Nanobody substitutions against a TonB C-terminal domain

The target was a TonB C-terminal domain-containing protein from Pseudomonadota. Its site lay across several strands and adjoining loops, mixing hydrophobic patches with charged side chains. All structures and binding effects described here were computed, not measured.

Target sequence: MNNPAPDYPRLSKRLREEGVVVLELVVHKDGSVSQVEVQRSSGYPRLDKAALAAVRNWRYVPATRNGEAIDYRYRQPIEFSLTRAQQ

Starting nanobody: QVQLVESGGGLVQTGGSLRLSCAASGRTSGLRAMGWFRQAPGKEREFVSSIIWLGDYPFYANSVKGRFTISRDNAKNTVYLQMNSLKAEDTAVYYCAALSRKYYTTELPGDYDYWGQGTQVTVSS

Computed backbone of the complex, before any changes:
Amino acid sequence: MNNPAPDYPRLSKRLREEGVVVLELVVHKDGSVSQVEVQRSSGYPRLDKAALAAVRNWRYVPATRNGEAIDYRYRQPIEFSLTRAQQ
Amino acid sequence: QVQLVESGGGLVQTGGSLRLSCAASGRTSGLRAMGWFRQAPGKEREFVSSIIWLGDYPFYANSVKGRFTISRDNAKNTVYLQMNSLKAEDTAVYYCAALSRKYYTTELPGDYDYWGQGTQVTVSS
Repeated sequence: MNNPAPDYPRLSKRLREEGVVVLELVVHKDGSVSQVEVQRSSGYPRLDKAALAAVRNWRYVPATRNGEAIDYRYRQPIEFSLTRAQQ
Repeated sequence: QVQLVESGGGLVQTGGSLRLSCAASGRTSGLRAMGWFRQAPGKEREFVSSIIWLGDYPFYANSVKGRFTISRDNAKNTVYLQMNSLKAEDTAVYYCAALSRKYYTTELPGDYDYWGQGTQVTVSS
């Protein structure tokens, strides 16, 4: 699975905006996601939008219960940090 | 290589409190989050709480929200889980876990790279 990193917006880099966007989403049995929404803003709408745009197309290993794949609601933090961005 | 050592478990009455600690040592500079999972006999390991280094943002399972508080002491590379209003269903072995991967969810044990040995919490009536 190729889950591309969110693009760090250029203006956010210039203004030194950093934070964690917490998304809430449903991971389906096939690994696809839906209902991707911001649960907690980073404090910067530009960062929040970048996180949403990236994660909507991500794929996950589905949750299982008693060995069976199930739909499951996750919280997905996305970090935007100028000191940790390249790690 | 990161080592995690839990402490603070024990026996407590219903309604009581305990504070768990997890000290991280080794190559800790790459850690992005730490958390707690628990496993009761005959049950699967379940998420309890986690905290992200960037912004110190906590996460809680619905079953513990409002009763448990996670915090950390960055100077000691230690996280704490303050457990209040304990119930019998909180009885379990509590495991500390840590991750260094760039993309993760805090609720999935498979995203955690390092695990402690566990500490027993027993809540009796």

Numbering runs sequentially along each chain rather than by an antibody scheme, and residues are the nanobody's unless marked as the target's. At the start, CDR1 reached target E79 and R84, CDR2 covered target V20, V22 and P77, and CDR3 followed the strand around target Q76. Each mutant was built on, and compared with, the best design so far.

1. T105V+L108G was predicted to leave binding about the same and was not kept. In CDR3, T105 had only grazed the target, whereas valine settled against target Y60, Y74 and Q76. Glycine gave up leucine's packing against target Y74, and Y104 lost its hydrogen bond to target E79, so gains and losses may have cancelled.

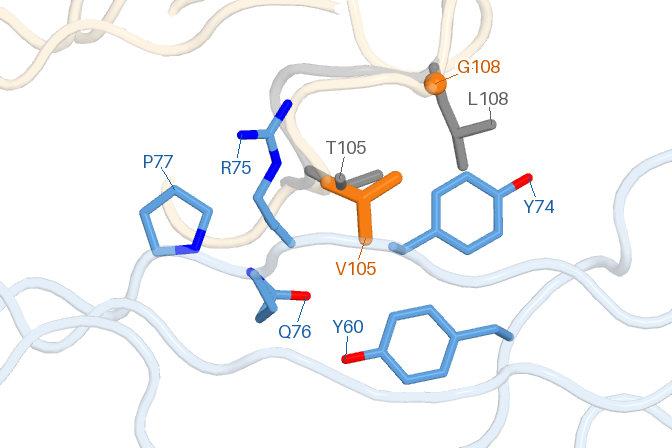
T105V+L108G beside target Y60, Y74 and Q76, with old side chains gray, new ones orange and target residues blue. Each close-up shows one of several predicted models, with close polar atoms joined by dashes; only those that persist from model to model count as bonds in the text.

2. Y57R+E107M was predicted to weaken binding greatly, and the complex could not be modelled reliably. Y57 in CDR2 had rested against target V22 and R40, and E107 in CDR3 had formed a salt bridge with target R75. Methionine cannot make that bridge, and an arginine beside target R40 might be repelled.

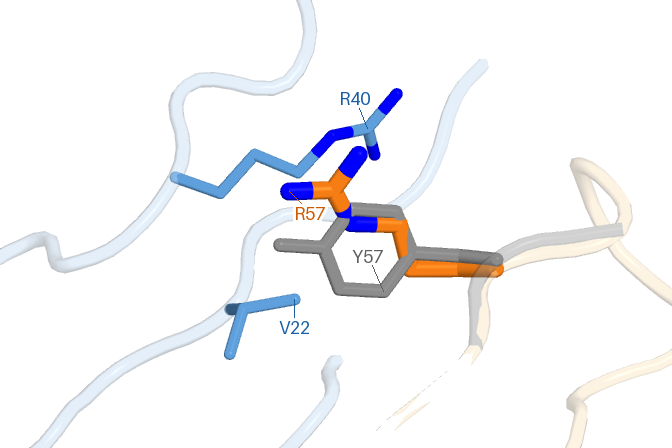
Y57R, laid onto the earlier design's pose, with target V22 and R40.

3. G55D+T105L+T106E brought a large predicted strengthening of binding and became the best design so far. None of the old residues had made much contact. Now D55 in CDR2 formed a salt bridge with target R40, E106 formed one with target R75, and L105 nestled against target Y60, Y74 and Q76. Acids facing arginines and a leucine facing aromatic rings are natural matches, though their separate contributions were unresolved.

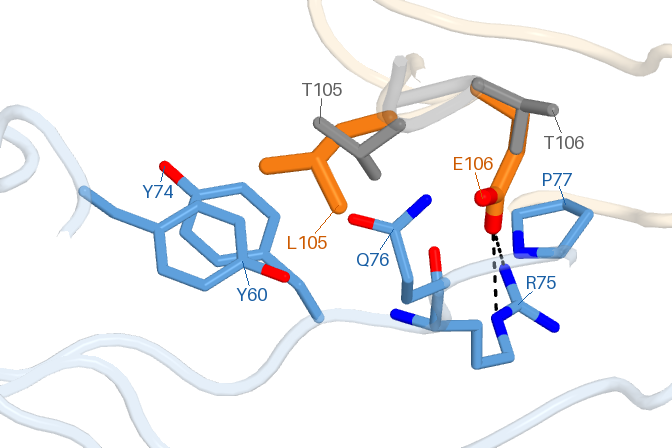
T105L+T106E with target Y60, Y74, R75 and Q76.

4. With I52S+E107G, predicted binding weakened sharply, and no trustworthy pose emerged. I52 in CDR2 had covered target V20 and P77, a nonpolar surface that a small, polar serine probably suits poorly. Glycine removed the side chain that had paired with target R75 and may also have loosened CDR3.

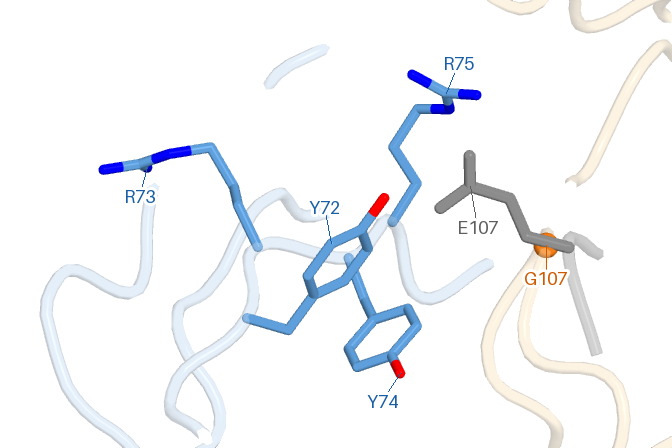
E107G near target Y74 and R75.

5. L54M+F59Y+Y104E was also predicted to weaken binding severely, leaving the pose uncertain. In CDR2, L54 had touched target V20 and E79, and F59 had lain across target V22, R75 and P77. Y104 in CDR3 had also covered target P77. Replacing that ring with a charge was the most drastic change, but its effect was not isolated.

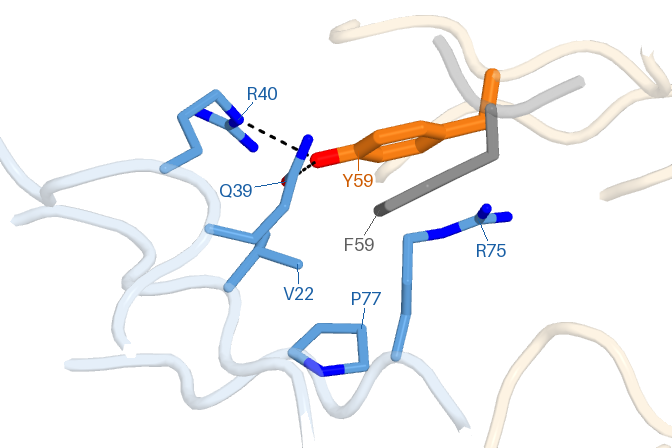
F59Y among target V22, R40, R75 and P77.

6. G30D+E107S was predicted to strengthen binding, and both substitutions were carried forward. Position 30 in CDR1 only brushed target R84, before and after. Serine gave up the salt bridge to target R75, but E106 kept its own and gained hydrogen bonds to that arginine's backbone. With E106 present, the acid at 107 was evidently dispensable.

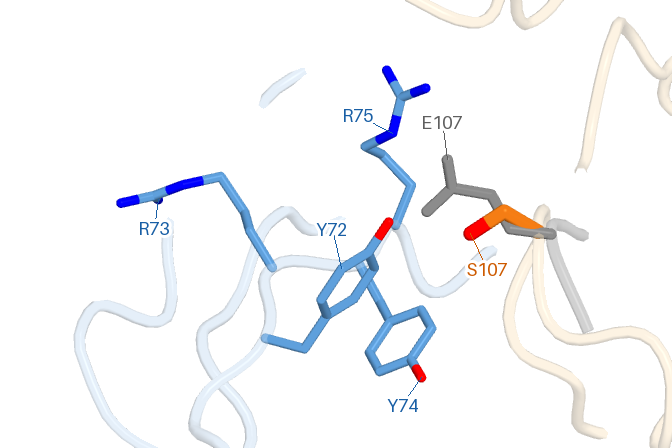
E107S beside target Y72, Y74 and R75.

7. For R32S+Y104D, the prediction was much weaker binding, without a dependable model of the complex. Serine could not maintain the salt bridge from R32 in CDR1 to target E79. Aspartate, like the earlier glutamate, put a charge where the ring of Y104 had covered target P77. Either loss could have been responsible.

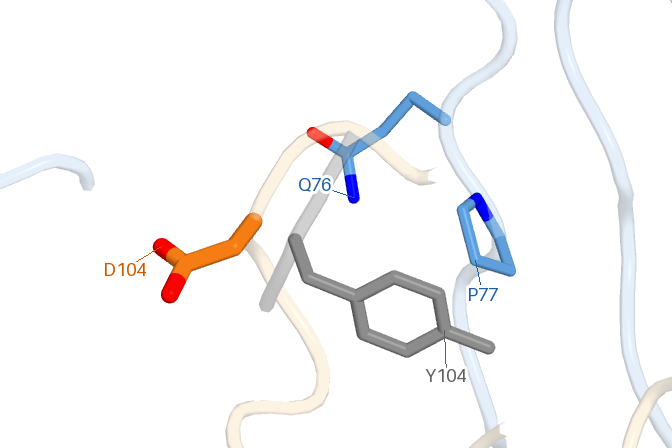
Y104D with target Q76 and P77.

8. L31I+S100T+D111N was predicted to weaken binding considerably. Position 31 in CDR1 kept its backbone hydrogen bond to target R84, and neither 100 nor 111 in CDR3 engaged the target steadily with either side chain. The contacts did not explain the result.

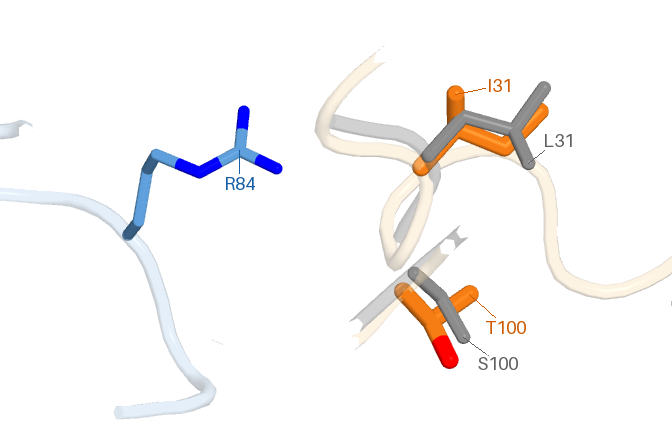
L31I+S100T, shown with target R84.

9. L31I+D56G+L108N strengthened predicted binding and became the best design so far. N108 lay against target Y74, which leucine had by then only skimmed, and framework E44 gained a hydrogen bond to the backbone of target N66. Position 56 in CDR2 made no steady contact either way, while I31 lost the backbone bond to target R84 and L54 left target V20. Since L31I appeared here too, it was unlikely to have caused the previous mutant's drop alone.

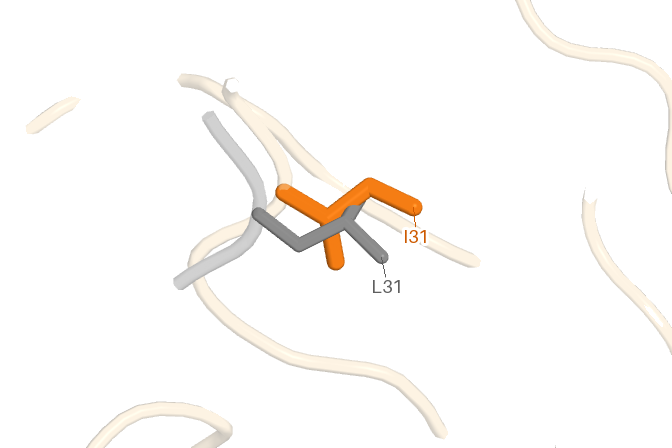
L31I, with no target residue close enough to be drawn.

10. I52L+D55E+Y57H was predicted to weaken binding. L52 preserved the contact with target P77, but the longer acid at 55 lost the salt bridge to target R40 and sat near the like charge of target E79. H57 hydrogen-bonded to target R40 but no longer reached target V22. Placement of the acid seemed to matter as well as its charge.

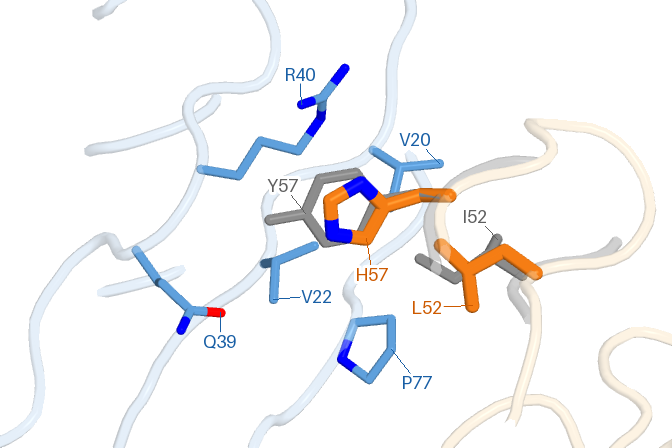
I52L+Y57H with target V20, V22, R40 and P77.

11. Y57E+Y104W+N108W produced a steep fall in predicted binding. W104 retained tyrosine's contacts with target Q76 and P77, but E57 lost target V22 without forming a salt bridge to target R40, and W108 scarcely reached target Y74. F59 also slipped off target P77, suggesting that the bulkier rings may have disturbed the fit.

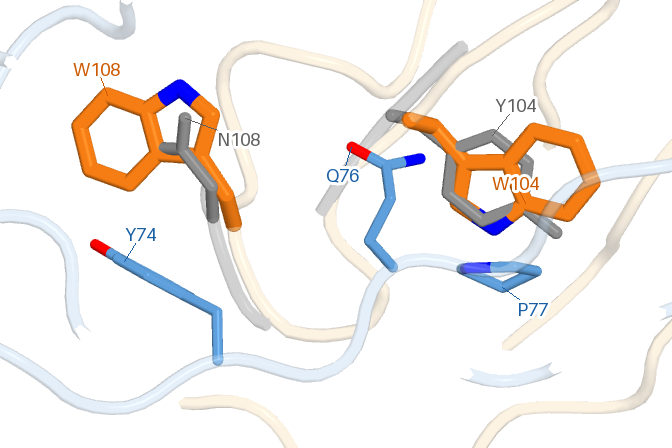
Y104W+N108W beside target Y74, Q76 and P77.

12. K102R+L105T+E106T, all in CDR3, was predicted to weaken binding greatly. R102 traded a hydrogen bond to the backbone of target A85 for contacts with target Q86 and Q87. T105 lost target Y60 and Q76, and T106 kept the backbone pairing with target R75 but not the salt bridge. Restoring both original threonines probably undid much of the third mutant's gain.

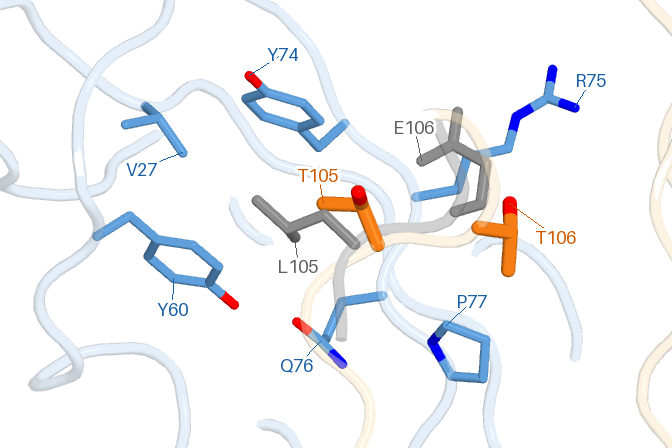
L105T+E106T with target Y60, Y74, R75 and Q76.

13. R32Y+F59L+Y103R left predicted binding far weaker and the nanobody's placement unresolved. R32 had paired with target E79 and hydrogen-bonded to target Q87, while F59 had spanned target V22, R75 and P77. Y103 in CDR3 had sat among target A5, P6, W58 and I78, a hydrophobic cluster that would be expected to suit arginine poorly.

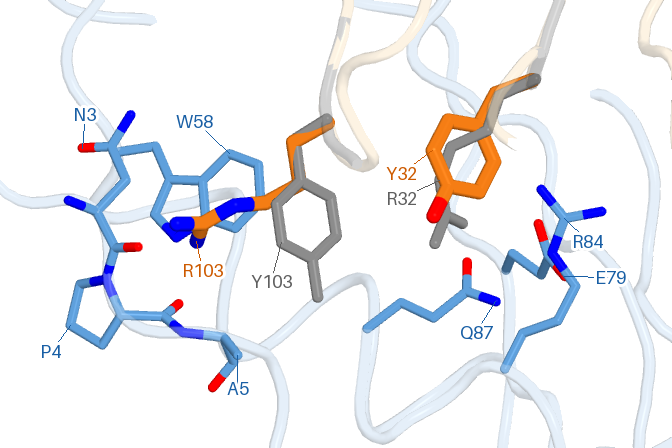
R32Y+Y103R, laid onto the earlier design's pose, with target A5, W58, E79 and R84.

14. I52F+S107Y was predicted to weaken binding substantially, although both rings found partners. F52 added target V20 to the contact with target P77, and Y107 engaged target Y74 and R75 where serine had made little contact. However, Y57 lost target V22, K102 lost target A85 and E106 lost target Y74, so the larger side chains may have displaced their neighbors.

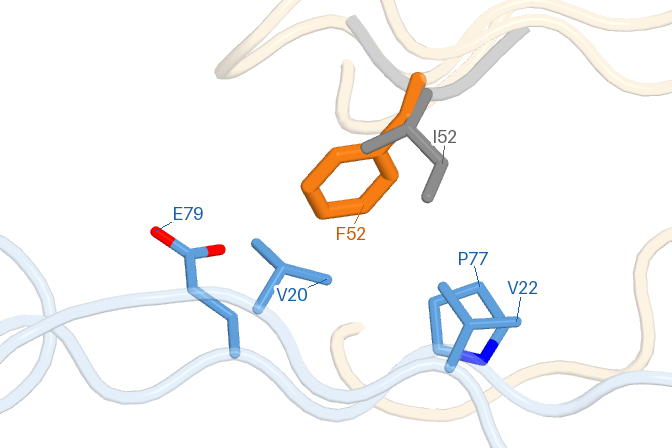
I52F with target V20, V22 and P77.

15. Y103L+E106D+S107T weakened predicted binding drastically and yielded no credible pose. Leucine may have filled the cluster around target W58 less well than tyrosine, and the shorter aspartate may have struggled to reach target R75. S107 had been only lightly engaged, and the three effects could not be separated.

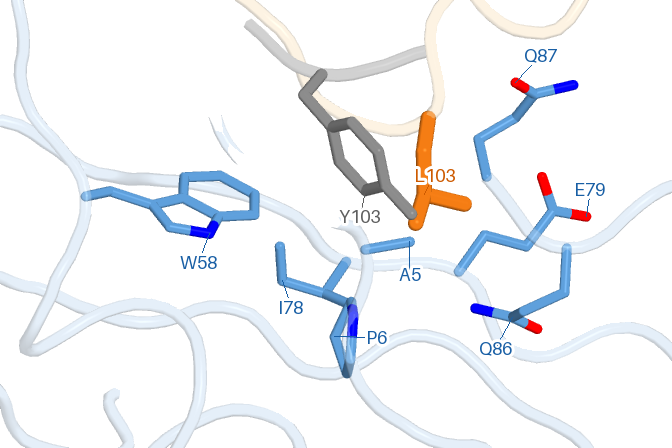
Y103L among target A5, P6, W58 and I78.

16. Y57F+F59Y+L105F was predicted to weaken binding. F105 kept leucine's contacts and extended to target L25 and V27, while Y59 gained hydrogen bonds to target Q39 and R40. But Y59 left target P77, F57 left target V22 and Y103 left target A5. The new contacts apparently did not repay the lost packing.

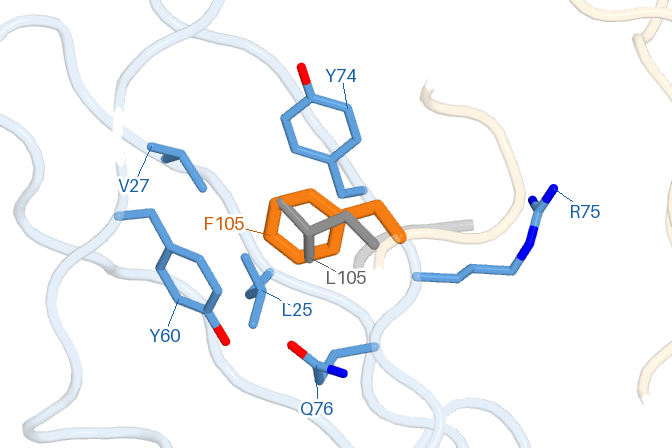
L105F with target L25, V27, Y60, Y74 and Q76.

17. F59L+Y103R+S107N likewise weakened predicted binding. L59 retained only target R75, and R103 kept target W58 but exchanged the rest of the hydrophobic cluster for target N3. N107 gained hydrogen bonds to the backbone of target R73 and R75. The drop was milder than in mutant 13, which shared F59L+Y103R, so keeping R32, adding N107 or both probably helped.

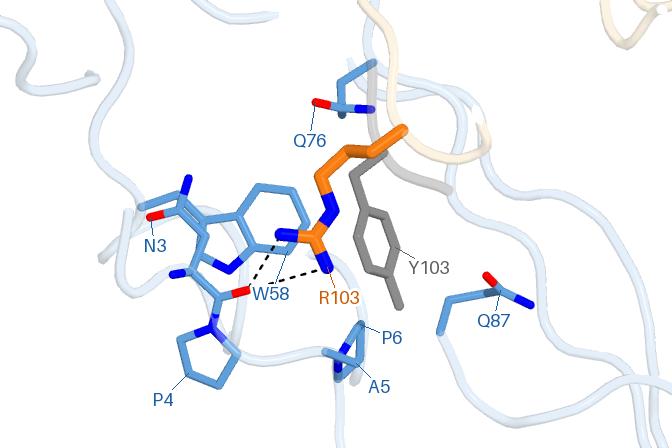
Y103R with target N3, A5, P6 and W58.

The best design overall was mutant 9, carrying G30D+L31I+G55D+D56G+T105L+T106E+E107S+L108N. It was predicted to bind far more strongly than the starting nanobody, with a confidently modelled interface.

Final nanobody: QVQLVESGGGLVQTGGSLRLSCAASGRTSDIRAMGWFRQAPGKEREFVSSIIWLDGYPFYANSVKGRFTISRDNAKNTVYLQMNSLKAEDTAVYYCAALSRKYYLESNPGDYDYWGQGTQVTVSS

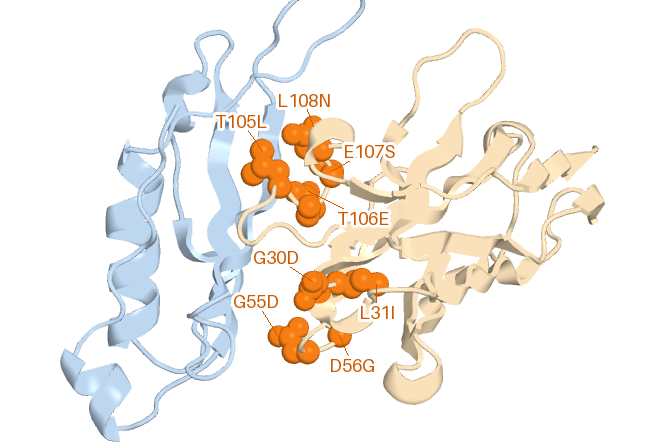
The final complex, with the target pale blue, the nanobody pale orange and side chains that differ from the start as orange spheres.

For this target, the predictions favored charges that paired with its own: aspartate at 55 for target R40, glutamate at 106 for target R75 and arginine at 32 for target E79. Around these, they favored close nonpolar packing, with L105 against target Y60, Y74 and Q76, Y103 in the cluster around target W58, Y57 and F59 over target V22, and I52, F59 and Y104 over target P77. Modest polar residues suited 107 and 108.

Designs fared worse with charges replacing the tyrosines at 57, 103 or 104, acids of a different length at 55 or 106, or bulky rings at 52, 107 or 108. Because substitutions always came in groups, these preferences remain inferences, but extra contacts seldom improved predicted binding when they came at the expense of the central packing or those salt bridges.